# Reading a hydrolase surface through minibinder mutations

A phenylalanine on a β-strand, its backbone available for pairing and a patch of valine, isoleucine and leucines nearby, marked the site on our target, a putative hydrolase from the bacterial division CPR2.

Target sequence: MKFAVATKAVILNPKGEVLILVKSNKDEINPKTADIPGGRLKFSEKIEDCLKREIEEETSIKEINIIAPSKTWSLIKDDMHLVGITFAVTTNTYEVKTSFEHESFSWLSPEEILESNLSDWIKEEVRAALKIASQN

Starting minibinder, 91 residues: QTPAEIQRDLQREARKKMIKLLKVSYVALGYDPENKALRINYIEKDDKDGNINTIDLPATPAEAGGGDADDDEVFIALLRRFIDLLDELAQ

Backbone model:
Amino acid sequence: MKFAVATKAVILNPKGEVLILVKSNKDEINPKTADIPGGRLKFSEKIEDCLKREIEEETSIKEINIIAPSKTWSLIKDDMHLVGITFAVTTNTYEVKTSFEHESFSWLSPEEILESNLSDWIKEEVRAALKIASQN
Amino acid sequence: QTPAEIQRDLQREARKKMIKLLKVSYVALGYDPENKALRINYIEKDDKDGNINTIDLPATPAEAGGGDADDDEVFIALLRRFIDLLDELAQ
Repeated sequence: MKFAVATKAVILNPKGEVLILVKSNKDEINPKTADIPGGRLKFSEKIEDCLKREIEEETSIKEINIIAPSKTWSLIKDDMHLVGITFAVTTNTYEVKTSFEHESFSWLSPEEILESNLSDWIKEEVRAALKIASQN
Repeated sequence: QTPAEIQRDLQREARKKMIKLLKVSYVALGYDPENKALRINYIEKDDKDGNINTIDLPATPAEAGGGDADDDEVFIALLRRFIDLLDELAQ
């Protein structure tokens, strides 16, 4: 039985589009599923440092502005209780280079996401992040 | 098999595969450097379960530069051919 903490990001580009990733078909847990950037906190790592590190590792995006936490969540998978914090994030770039963990990406407007058949959890994350971004 | 014959066969297969993209609710693009292929992830418009499907479009010999083009060059060339094909099919 283990606990872990994860960070995730709804990243908005200058056009207000959201970055959506697709997990690699080689992912052992959730292959070929839609995703947003993020990953697990390392021991002694600050939460915002984790977020910046995971974003850079997964997308090559280095310069970001963290607005605020937008949503908390938790899940239990196998022997892990994972607690997560999603942040609303902006960036000034459109350039993305995915890591091996993801096989494709897209920039989508919130309208395109909400009208798509993407998973409901992604839509809920996007709605929460947009609410936070509109307050700032 | 000549490079021209390979290119013709690859283009024919690309057209056949890409017809699916005329009716999608989601599309995302990536590059597979191991296979020098454009990866297209999509969700069919009428698929309410949101299953992600994949089309892989391998580079032609010209796009691969006979094996000498770097990954960014191959990816850009694949994107250009993908866009041209999608426009052709949408007419």

Every structure and effect on binding here was a computed estimate, and nothing was measured.

The binder's first strand paired with the target at F105, while its second strand and loops reached toward the target's V22, E103 and N117. Each design was built on the best so far, which we will call the reference, and compared with it.

## 1. L29->M

Predicted binding after L29->M was far worse than that of the reference. The binder's L29 had hydrogen-bonded to the target's F105, backbone to backbone, and with methionine no reliable complex emerged. Methionine offers the same backbone, so the contacts did not explain the loss.

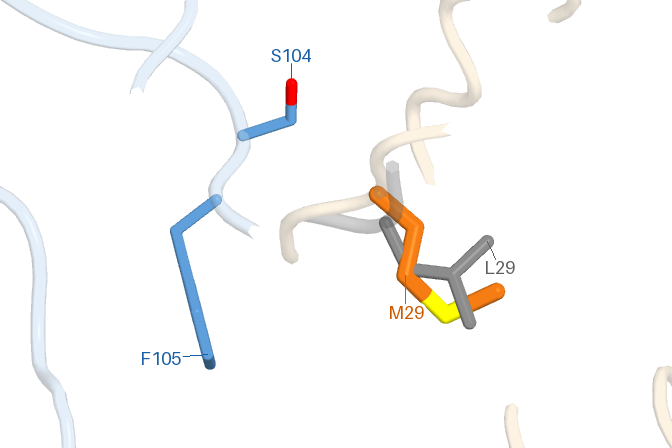
L29->M on the earlier pose near target S104 and F105, with the old side chain gray, the new one orange and target residues blue. Each close-up shows one of several predicted models, with close polar atoms joined by dashes; the discussion ignores those that don't recur across predictions.

## 2. D47->S

With D47->S, modelled binding came out much weaker than for the reference. The binder's D47, in a loop, had made a backbone hydrogen bond to the target's N117, and the variant could not be placed with confidence. Perhaps the aspartate had helped shape that loop.

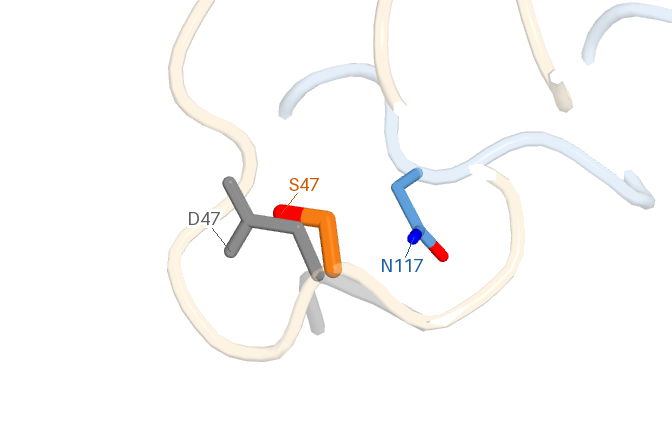
D47->S beside target N117.

## 3. A28->V

The binder with A28->V was predicted to underperform the reference badly. Its alanine, on the first strand, had rested against the target's F105, and valine left the binding mode uncertain. A branched side chain may have been too wide where the strands met.

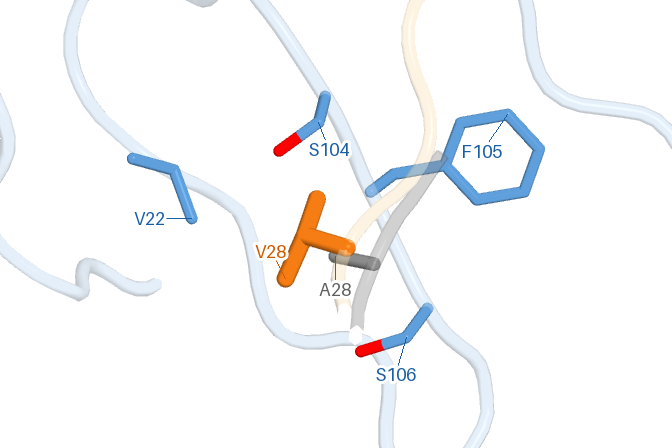
A28->V on the earlier pose, with target V22, S104, F105 and S106.

## 4. A28->F

On this prediction, A28->F would make binding far weaker. A ring replaced the methyl group beside the target's F105, and again no dependable pose appeared. Aromatic rings can stack well, but this position seemed to lack the room.

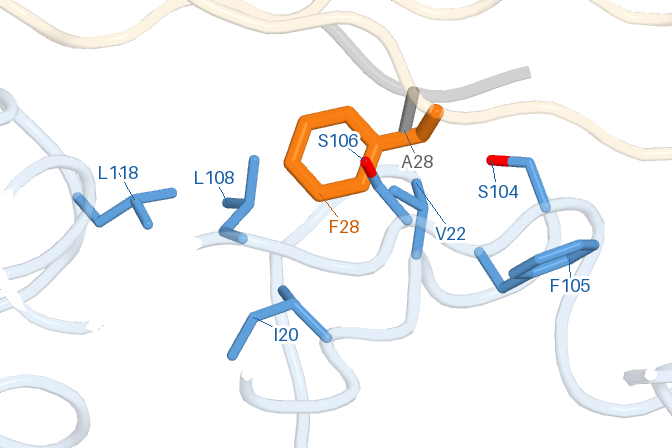
A28->F among target I20, V22, F105 and L108.

## 5. L29->M + K48->P

Binding after L29->M + K48->P was computed to be far worse than that of the reference, with no convincing complex. The binder's L29 had paired with the target's F105, while its loop residue K48 had only grazed the target's N117. Methionine alone had already done this, so we learned little about proline.

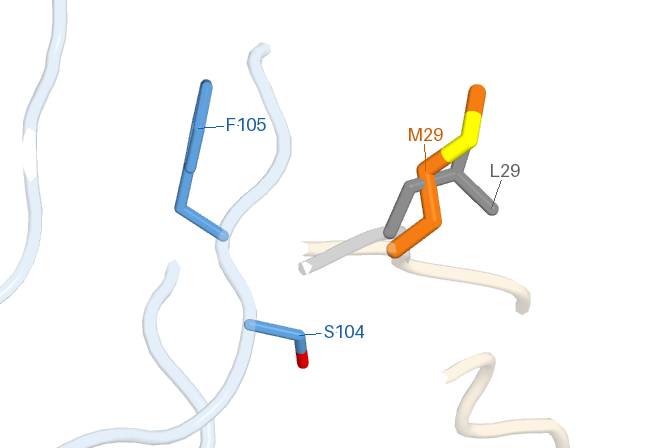
L29->M on the earlier pose, beside target S104 and F105.

## 6. N41->I + I43->L

With N41->I + I43->L, predicted binding came out much weaker, and the pose was unresolved. On the binder's second strand, N41 had touched the target's V22 and hydrogen-bonded to E103 and S104, while I43 lay against the target's N117 and L118. Isoleucine cannot replace an amide's hydrogen bonds, a plausible cost, though neither mutation was tested alone.

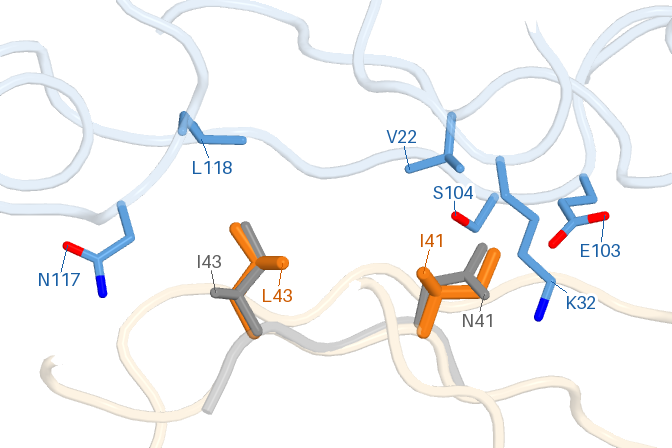
N41->I + I43->L on the earlier pose, with target V22, E103, S104, N117 and L118.

## 7. S25->L + D72->E

The binder with S25->L + D72->E fell far short of the reference in predicted binding and found no trustworthy placement. Its S25, on the first strand, had touched the target's S116 and hydrogen-bonded to the backbone of N117. Its D72, on the second helix, had merely brushed the target's K97. Leucine may have crowded the target's loop, but the two effects could not be separated.

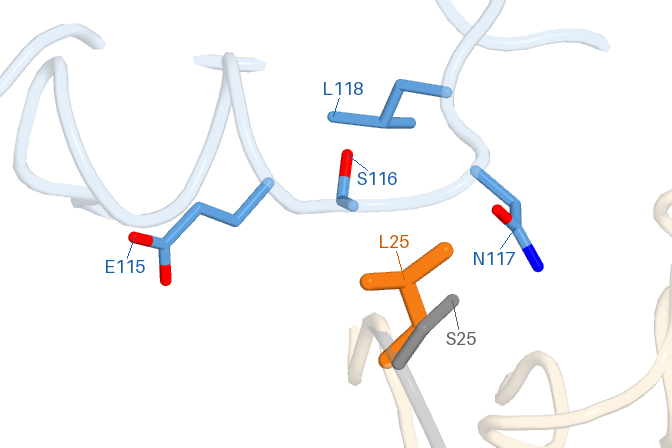
S25->L on the earlier pose, near target S116, N117 and L118.

## 8. I52->S

On this prediction, I52->S would weaken binding greatly. From a binder loop, I52 had nestled against the target's V22, K32, T33 and A34, and with serine the model could not settle on a complex. A small polar group probably left that surface poorly covered.

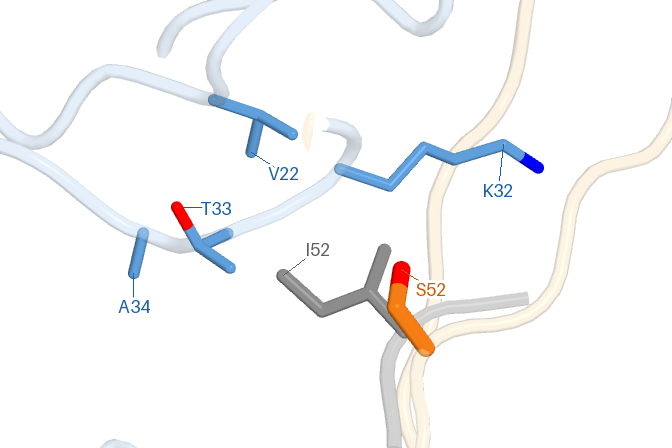
I52->S on the earlier pose, with target V22, K32, T33 and A34.

## 9. S25->A

Predicted binding after S25->A was far better than that of the reference, and this design took its place. Alanine gave up serine's hydrogen bond to the target's N117 and only skimmed S116 and N117. The binder's K45 and D47 also lost their backbone bonds to N117, and its I43 left the target's L118.

Meanwhile, on the binder's first helix, A4 gained contact with the target's Y94 and E95, and E5 with Y94. A smaller residue may have let the binder settle differently, although the contacts hardly explained so large a gain.

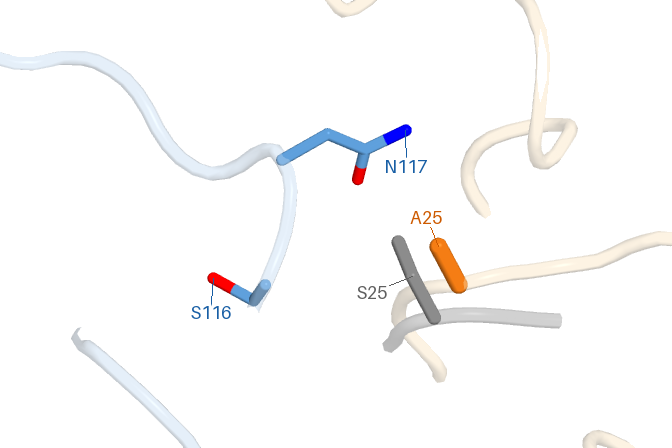
S25->A beside target S116 and N117.

## 10. Y26->D

With Y26->D, computed binding came out much weaker than for the new reference, and no clear pose remained. The binder's Y26, on the first strand, had hydrogen-bonded to the target's S106 and leaned on L108 and L118. Aspartate removed the ring and brought a charge to those leucines, probably a costly exchange.

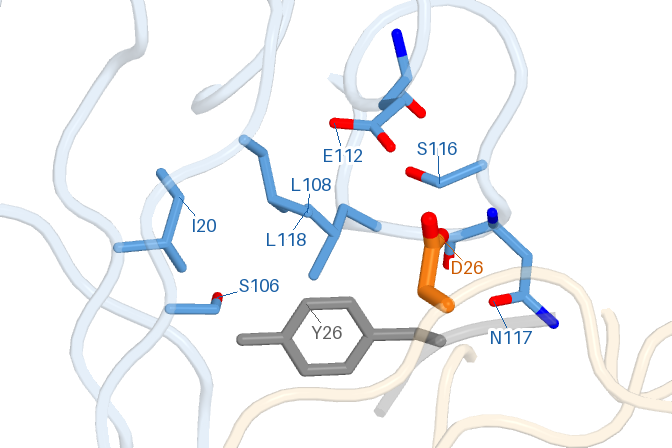
Y26->D on the earlier pose, with target I20, S106, L108 and L118.

## 11. R8->Y

The binder with R8->Y was predicted to outbind the reference, and it became the new one. On the first helix, arginine had touched the target's K15 and Y94 and formed a salt bridge with E17. Tyrosine kept those neighbours, hydrogen-bonded to E17 and reached the target's W107. Its ring seemed to suit the aromatic surroundings while its hydroxyl served the glutamate.

Elsewhere, the binder's A28 gained contact with the target's S104, and D47 recovered its bond to N117. The binder's A4 and E5 left the target's Y94, and its R12 lost a salt bridge to E112.

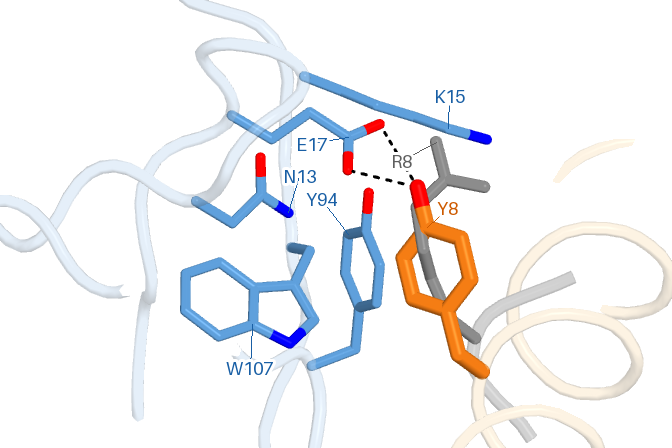
R8->Y among target K15, E17, Y94 and W107.

## 12. A4->K

On this prediction, A4->K would make binding about the same, so the reference stood. Like alanine, lysine lay against the target's E95 from the first helix, without forming a salt bridge. The binder's I52 gained contact with the target's A34, while its D72 lost a salt bridge to K97. An opposite charge nearby apparently was not enough.

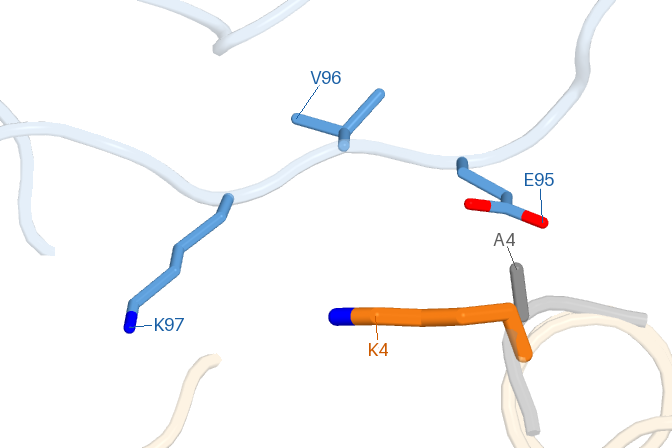
A4->K near target E95, V96 and K97.

## 13. A28->T + L29->I

Modelled binding after A28->T + L29->I was far worse than that of the reference. Threonine kept alanine's contacts with the target's S104 and F105, added V22 and S106, and hydrogen-bonded to S104. Isoleucine preserved the backbone pairing with F105. The binder's R15 gained a hydrogen bond to the target's S106, while its E34 lost the salt bridge to K26.

So a richer set of contacts accompanied a poorer design. Crowding at position 28 would fit the valine and phenylalanine results, but isoleucine could have contributed.

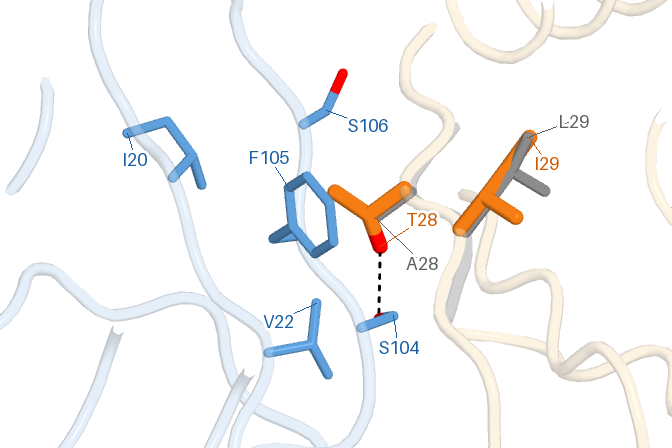
A28->T + L29->I with target V22, S104, F105 and S106.

## 14. Y26->F + L29->M

With Y26->F + L29->M, predicted binding came out stronger, and both mutations entered the reference. The binder's Y26 had by now lost its hydrogen bond and lay against the target's I20, V22, L108 and L118. Phenylalanine kept that hydrophobic seat, and methionine kept the backbone pairing with F105. The binder's V27 gained a backbone hydrogen bond to the target's S106, and its N41 came against E103.

Shedding an unpartnered hydroxyl may have helped, but the credit belonged to the pair. Notice that L29->M had been very damaging in the starting binder, so its effect apparently depended on context.

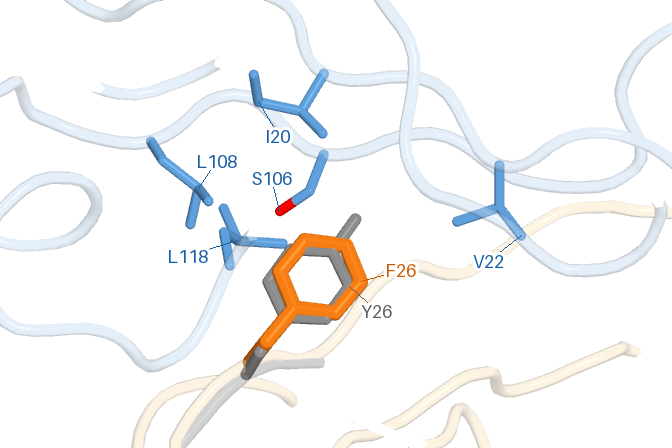
Y26->F among target I20, V22, S106, L108 and L118.

## 15. N41->E

The binder with N41->E was expected to bind far less well than the reference, and its placement became unreliable. Asparagine had touched the target's V22 and E103 and hydrogen-bonded to E103 and S104. Glutamate put a negative charge beside E103 and, like isoleucine earlier, lacked the amide's hydrogen-bond donor, which may explain both results.

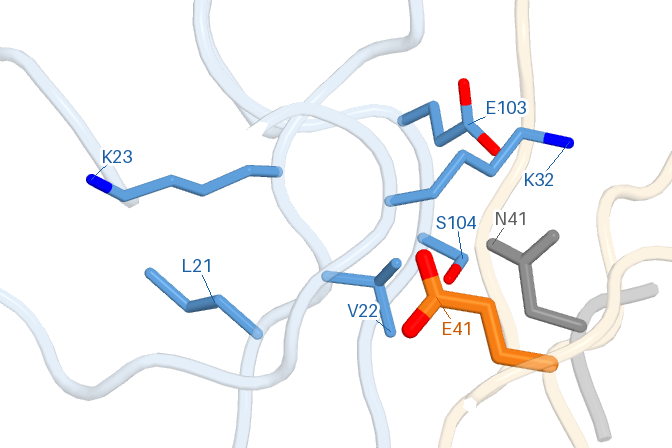
N41->E on the earlier pose, with target V22, K32, E103 and S104.

## 16. E44->H

On this prediction, E44->H would leave binding essentially unchanged, and it was not kept. Both residues, on the binder's second strand, made a backbone hydrogen bond to the target's N117. The side chain seemed to matter little.

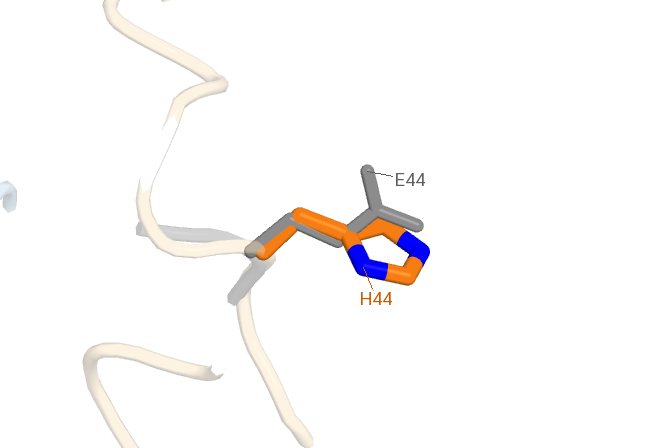
E44->H, with no target residue close enough to be drawn.

## 17. R12->K

Predicted binding after R12->K was on par with that of the reference, which stayed. On the first helix, lysine preserved arginine's salt bridge to the target's E17 but came near the target's positively charged K15. The binder's R15 gained a hydrogen bond to the target's S106. Either basic residue appeared adequate.

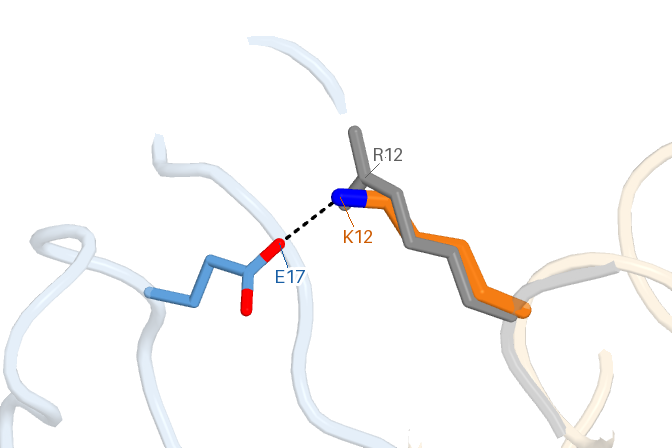
R12->K beside target E17.

## 18. V27->G

With V27->G, modelled binding came out much weaker than for the reference. The binder's V27 had made a backbone hydrogen bond to the target's S106, whereas glycine held no lasting contact and the binder shifted. Its I52 left the target's K32, and its D72 moved away from the like-charged E95. Glycine's flexibility probably loosened the pairing strand.

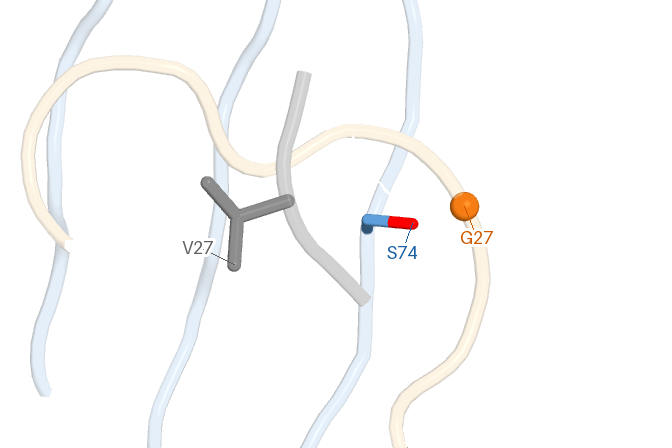
V27->G with the old binder laid onto the new pose, near target S74.

## 19. A4->G + T54->F

The binder with A4->G + T54->F roughly matched the reference in predicted binding and was not adopted. Glycine retained only glancing contact with the target's Y94 and E95, where alanine had rested against E95. On the third strand, phenylalanine lost threonine's hydrogen bond to the target's K32 and scarcely reached it, while the binder's I52 gained contact with A34. Both positions looked tolerant, unless their effects cancelled.

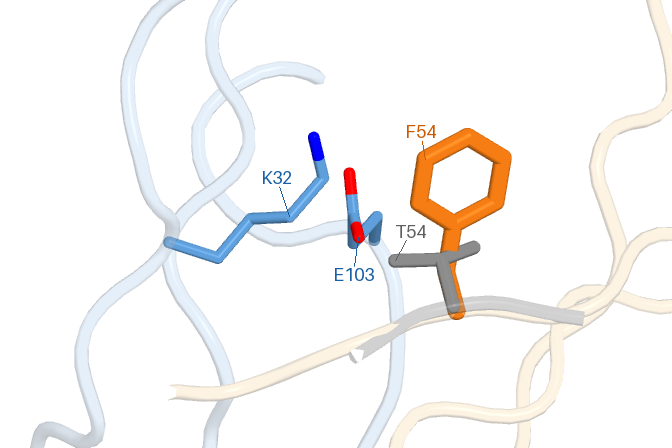
T54->F near target K32 and E103.

## What the target asked of a binder

The best overall was design 14, carrying R8->Y + S25->A + Y26->F + L29->M. It had a confidently modelled interface and was predicted to bind far better than the starting binder.

Final sequence: QTPAEIQYDLQREARKKMIKLLKVAFVAMGYDPENKALRINYIEKDDKDGNINTIDLPATPAEAGGGDADDDEVFIALLRRFIDLLDELAQ

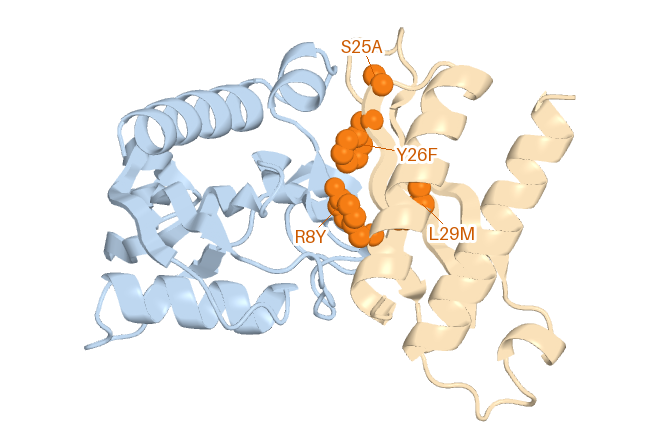
The final complex, target pale blue and binder pale orange, with side chains that differ from the start as orange spheres.

The predictions favored a firm binder strand paired with the target's F105 and S106, with valine at binder position 27 and alanine at 28. They favored alanine at 25, and an aromatic ring at 26 against the target's I20, V22, L108 and L118. Position 29 worked through its backbone, and methionine there was favored only in the later design, alongside phenylalanine at 26.

Around that strand, they favored tyrosine at binder position 8 for the target's E17, Y94 and W107, asparagine at 41 for E103 and S104, and isoleucine at 52 for the surface around V22. Aspartate at 47 was best retained, and either arginine or lysine served at 12. Positions 4, 44 and 54 appeared more forgiving.

They argued against added bulk at 28, glycine at 27, acidic residues at 26 or 41, and serine at 47 or 52. On this surface, a side chain's fit seemed to matter more than how many contacts it made.